Target, a mitochondrial-like thioredoxin from an arthropod (possibly one domain of the protein): SYTLKFIYSWCGPCKILEPRLETIIGSKNDKVHLAKVDIDANAELAMQYNVSEAVPHVIAYKNGQKESSFIGVQDQDQIESFVNKLIGS

Starting binder, a 123-residue nanobody (VHH): QVQLQESGGGLVQAGGSLRLTCALSERIDGIKTMGWFRQPPGKEREFVASLRWRSGSTHYTDSVKGRFTISRDNAENTLYLQMNSLKTEDTAVYYCAALAYARGGYYRLLNYWGQGTQVTVSS

Residues are numbered sequentially along each chain, without an antibody numbering scheme. All structures and outcomes described here are computed, and none is measured.

The site runs from the target's active-site segment, S9 to P13, across a helical stretch, I39 to Q48, and along the loop from N50 to P56, with I71 at its edge. In the starting model, the nanobody's CDR3 lies along that loop and forms backbone hydrogen bonds with target E53 and V55. CDR1 approaches target W10, A43 and M47, while CDR2 meets W10, D40 and E44. Framework residues F37, R45, F47 and W113 add contacts with the target helix. Each mutant is made from, and compared with, the best design up to that point, called the parent sequence.

## Mutant 1: S50I

The CDR2 substitution S50I is predicted to be neutral. In the parent sequence, binder S50 rests against target E44 and hydrogen-bonds to it. Isoleucine is larger and has no hydroxyl to offer the carboxylate. The mutant cannot be placed on the target with confidence, so the lack of a penalty has no structural explanation and deserves caution. The parent sequence is kept.

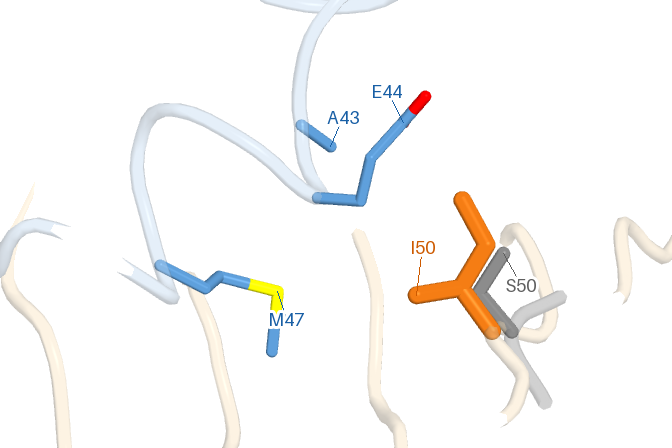
S50I is shown with target A43, E44 and M47; in all close-ups the old side chain is gray, the new one orange and the target's residues blue. Dashes in these pictures mark polar contacts in a single prediction; some don't hold up in repeat predictions, and the text doesn't count them.

## Mutant 2: S50G

S50G, at the same position, is disfavored by the calculation. Glycine removes the side chain that meets target E44 and makes the backbone more flexible. Since isoleucine also lacks the hydroxyl and ranks about level with serine, lost bulk or added flexibility is a likelier cause than the lost hydrogen bond alone. The modelled complex is too uncertain to settle this, and S50 stays.

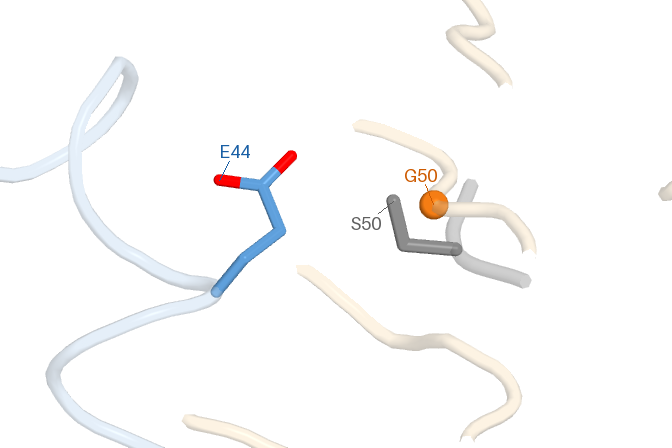
S50G is shown with target E44.

## Mutant 3: Y107W and L109I

Together, the CDR3 substitutions Y107W and L109I are predicted to improve binding. Binder Y107 lies against target C11, P13 and V55, whereas W107 lies against W10 and C11. At binder position 109, isoleucine keeps the contact with target I39 and exchanges V55 for E53. The backbone hydrogen bonds from position 107 to V55 and from 109 to E53 both persist. Nearby, binder K32 loses its hydrogen bond to the backbone of target W10 and comes to touch D40, to which binder Y101 gains a hydrogen bond.

The broad indole may suit the nonpolar surface around target W10, and β-branched isoleucine may favor the extended backbone needed for pairing. This mutant cannot separate the two effects. Both substitutions enter the parent sequence.

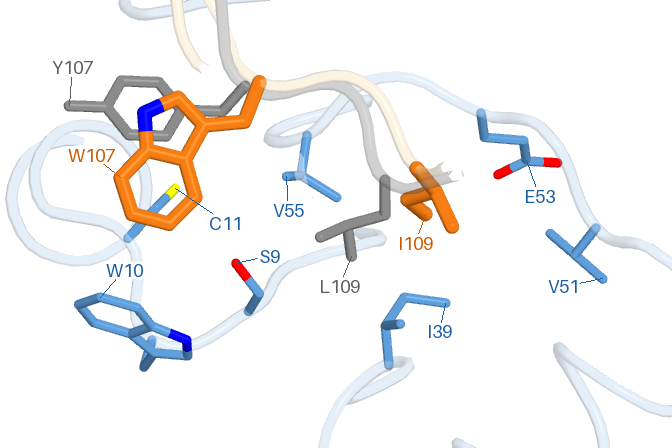
Y107W and L109I are shown with target S9, W10, C11, I39, V51, E53 and V55.

## Mutant 4: T33Q

With T33Q in CDR1, the design ranks far lower. Binder T33 sits against target A43 and M47, a nonpolar patch on the helix. Glutamine is longer and ends in a polar amide, so it may be both too large for the space and poorly matched to its surroundings. This remains an inference, as no reliable binding arrangement emerges for the mutant. T33 is retained.

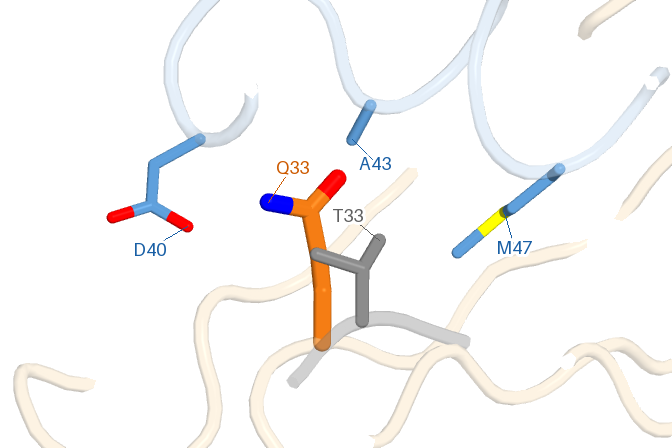
T33Q is shown with target D40, A43 and M47.

## Mutant 5: N111Y

The CDR3 substitution N111Y is strongly favored by the calculation. In the parent sequence, binder N111 touches target N50 and hydrogen-bonds to the backbone of V51. Tyrosine spreads across target A46, M47, N50 and S52, and hydrogen-bonds to the backbone of S52 instead. Binder I109 also gains contact with target S52 and A54. Binder Y101 shifts from target V55 to I39, and binder K32 leaves target W10.

Tyrosine appears well suited to this junction of helix and loop, because it can cover nonpolar surface while still satisfying an exposed backbone group. Y111 is carried forward.

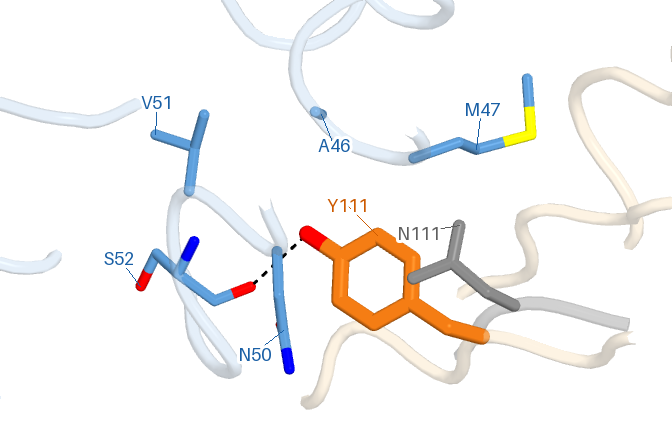
N111Y is shown with target A46, M47, N50, V51 and S52.

## Mutant 6: R52Y

R52Y in CDR2 leaves the ranking essentially unchanged. Binder R52 forms a salt bridge with target E44 and a hydrogen bond to the backbone of D40. Tyrosine gives up both, but lies against A43 and E44 and hydrogen-bonds to E44. The new interactions seem to offset the old, which suggests that a positive charge is not essential here. The parent sequence keeps R52.

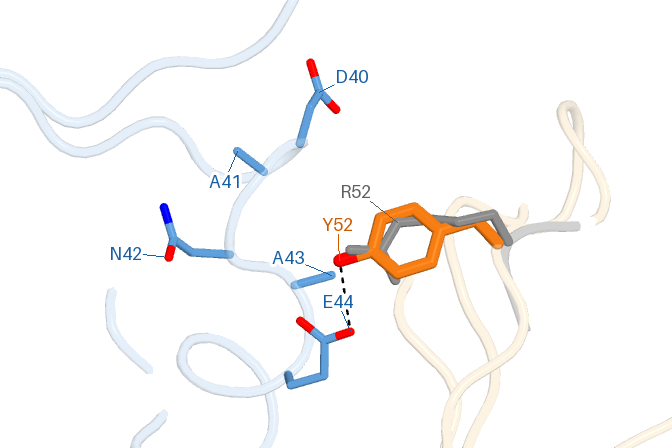
R52Y is shown with target D40, A41, N42, A43 and E44.

## Mutant 7: Y106S

Y106S in CDR3 is predicted to impair binding. The ring of binder Y106 covers target A54 and I71, whereas serine only grazes V55, I71 and G72. Binder W107 gains contact with target P13, but binder R103 loses its contact with target W10, and binder Y111 its packing against target S52. A small polar side chain probably leaves the hydrophobic edge of the site uncovered. The substitution is not adopted.

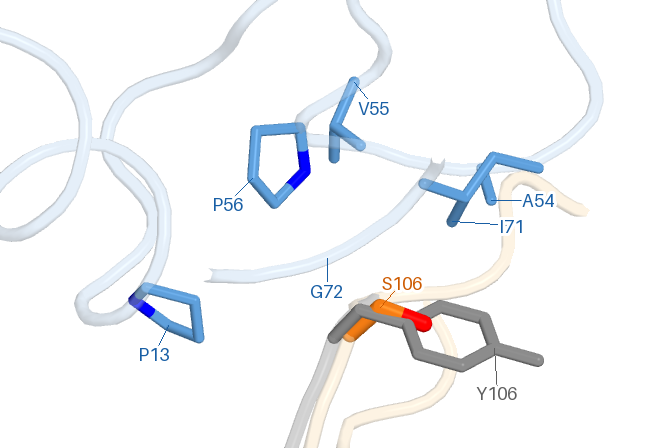
Y106S is shown with target P13, A54, V55, P56, I71 and G72.

## Mutant 8: W107S

At the next CDR3 position, W107S is predicted to be strongly deleterious. Serine preserves the backbone hydrogen bond to target V55 but loses the indole's contacts with W10 and C11. Binder K32 and R103 also lose touch with target D40 and W10, respectively, although binder R52 gains a hydrogen bond to the backbone of target A41. Backbone pairing alone thus appears insufficient, and side-chain coverage of the active-site segment seems important. W107 stays.

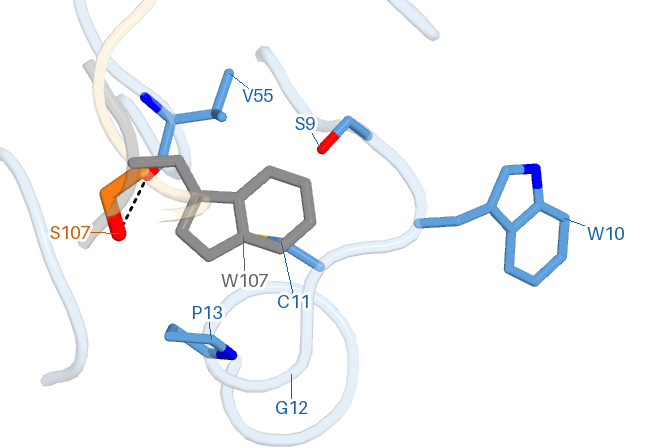
W107S is shown with target S9, W10, C11, G12, P13 and V55.

## Mutant 9: R52F and Y111W

Combining R52F in CDR2 with Y111W in CDR3 gives a mutant that ranks far lower. Phenylalanine can reproduce neither the polar bonds of binder R52 to target D40 and E44 nor the hydrogen bond that tyrosine makes from this position. Tryptophan replaces binder Y111, which fits against target A46, M47, N50 and S52, with a bulkier ring of different hydrogen-bonding geometry. Either change could be responsible, and the predicted complex is not dependable enough to show what happens. Neither is kept.

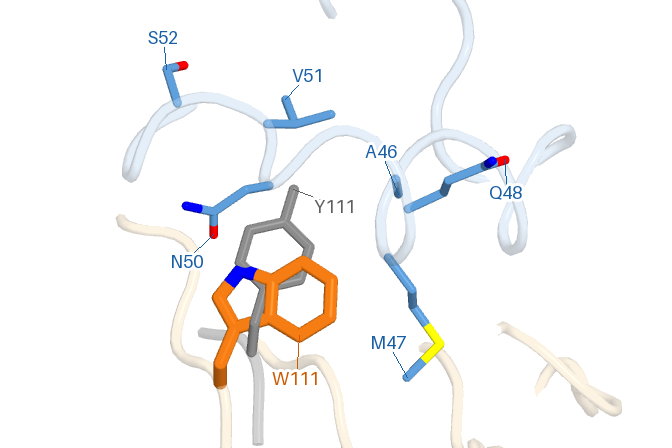
Y111W is shown with target A46, M47, Q48, N50, V51 and S52.

## Mutant 10: K32A

The CDR1 substitution K32A is predicted to be beneficial. In the parent sequence, binder K32 lies against target D40 without forming a salt bridge, and alanine makes only slight contact there. Binder Y101 moves from target I39 back to V55. The contacts do not clearly explain the gain. One possibility is that a long, charged side chain is costly to confine when it has no polar bond in return. A32 becomes part of the parent sequence.

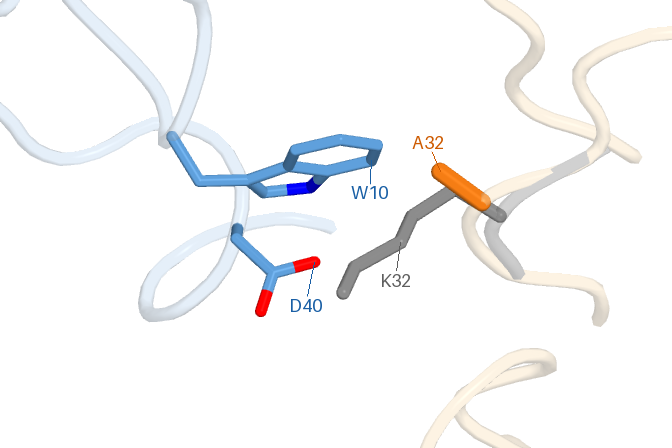
K32A is shown with target W10 and D40.

## Mutant 11: Y106F

Y106F in CDR3 is neither favored nor disfavored by the calculation. Phenylalanine covers target A54 and I71 just as tyrosine does. Taken with the lower rank of Y106S, this suggests that the ring supplies the useful interaction and the hydroxyl is dispensable. The parent sequence retains Y106.

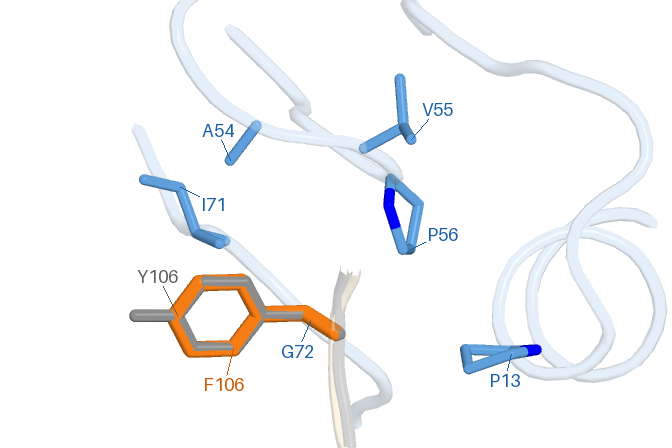
Y106F is shown with target P13, A54, V55, P56, I71 and G72.

## Mutant 12: A32T

The mutant carrying A32T in CDR1 ranks about level with the parent sequence. Binder A32 just reaches target D40, and threonine brushes both W10 and D40 without engaging either closely. The position appears to accept either small, uncharged residue, consistent with the earlier gain arising from removal of the lysine. A32 is kept.

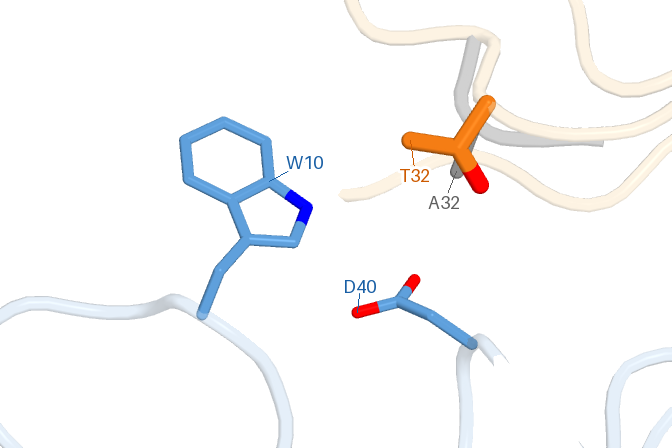
A32T is shown with target W10 and D40.

## Mutant 13: S50D and A98D

S50D in CDR2 and A98D in CDR3 are jointly predicted to impair binding severely. The first puts a carboxylate where binder S50 hydrogen-bonds to target E44, inviting charge repulsion. The second puts a charge where binder A98 lies at the fringe of hydrophobic target M47. Both are plausible liabilities, but they are not tested separately, and the mutant's position on the target is uncertain. The parent sequence is unchanged.

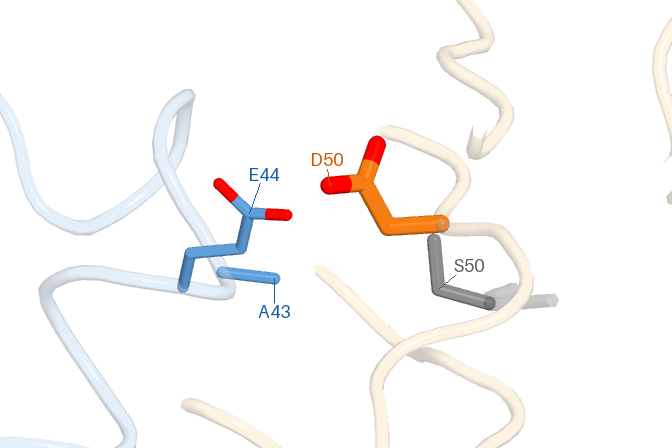
S50D is shown with target A43 and E44.

## Mutant 14: R103I and G105A

The CDR3 pair R103I and G105A is predicted to be neutral. Binder R103 leans on target W10, while isoleucine makes no consistent contact with the target. At binder position 105, glycine and alanine both merely skim target P13. These positions appear peripheral, although opposing effects of the two substitutions cannot be excluded. Neither is carried forward.

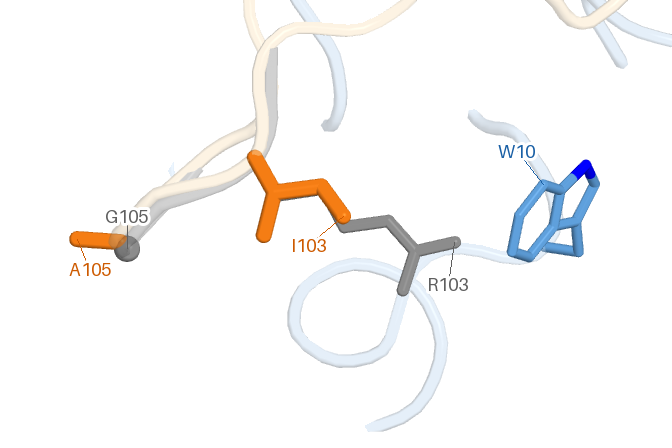
R103I and G105A are shown with target W10.

## Mutant 15: R54Q

R54Q in CDR2 has no appreciable effect on predicted binding. Binder R54 rests against target W10, and the shorter, uncharged glutamine has no lasting contact with the target. Although arginine can interact favorably with an indole ring, this particular contact seems to contribute little. R54 remains in the parent sequence.

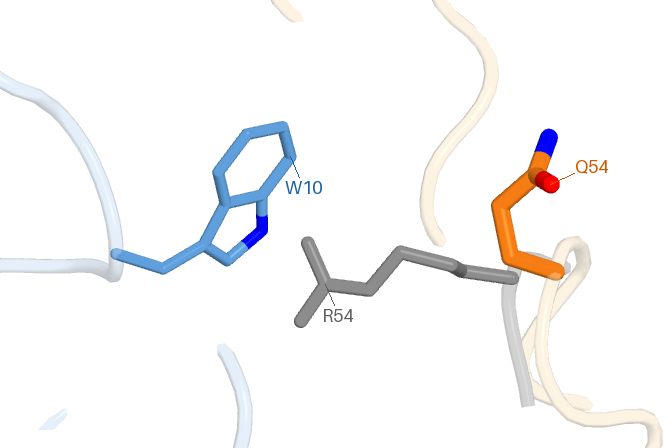
R54Q is shown with target W10.

## Mutant 16: W107V

With W107V in CDR3, the design ranks lower. Valine keeps the backbone hydrogen bond to target V55 and touches C11 and V55, but does not reach W10 as tryptophan does. Binder Y101 also loses contact with target V55, and binder R103 with target W10. The penalty is milder than that of serine, though measured against a different parent sequence in the calculation, which suggests that a small hydrophobic group partly replaces the indole. W107 is retained.

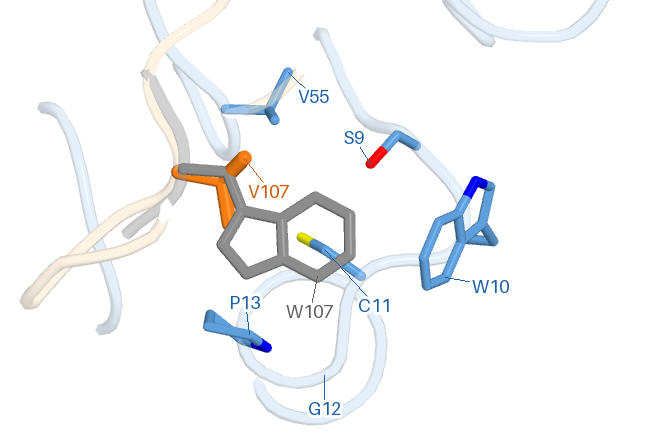
W107V is shown with target S9, W10, C11, G12, P13 and V55.

## Final design and site preferences

The best design overall is mutant 10, which carries K32A, Y107W, L109I and N111Y. It ranks far higher than the starting nanobody, and its interface is predicted with confidence.

Final sequence: QVQLQESGGGLVQAGGSLRLTCALSERIDGIATMGWFRQPPGKEREFVASLRWRSGSTHYTDSVKGRFTISRDNAENTLYLQMNSLKTEDTAVYYCAALAYARGGYWRILYYWGQGTQVTVSS

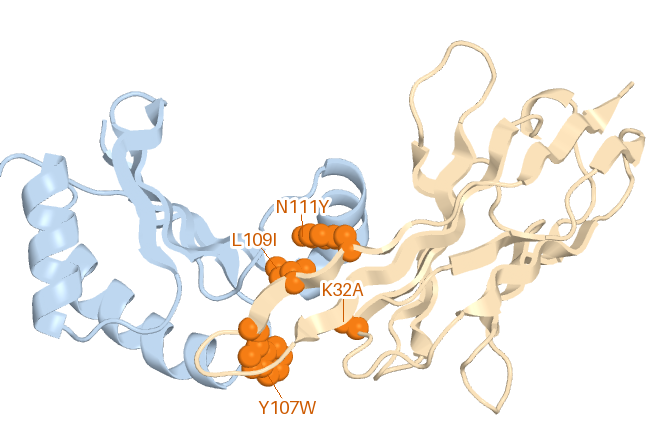
The whole final complex is shown with the target in pale blue, the binder in pale orange and the side chains that differ from the start as orange spheres.

The predictions favor a CDR3 that pairs with the backbone of target E53 and V55 and covers the surrounding surface with large side chains. Tyrosine at binder position 111 gives the largest predicted gain, spanning target A46, M47 and N50 while hydrogen-bonding to the backbone of S52. Position 107 favors tryptophan against target W10 and C11, and position 106 an aromatic ring, tyrosine or phenylalanine, over target A54 and I71. Isoleucine at binder position 109 fits between target I39 and the loop, though its own contribution is not isolated.

On the helix, the modelled interface encloses target M47 with binder T33, F37, L99 and W113, and compact threonine is preferred to glutamine at position 33. Target E44 is met by binder S50 and by a hydrogen-bond donor at position 52, where arginine and tyrosine rank alike. Binder position 32 favors a small, uncharged residue over lysine, while positions 54, 103 and 105 tolerate the changes tried.

The predictions argue against small side chains at binder positions 106 and 107, glycine at 50 and glutamine at 33. With less certainty as to which substitution is responsible, they also disfavor acidic residues placed beside target E44 and M47, and the combination of phenylalanine at binder position 52 with tryptophan at 111.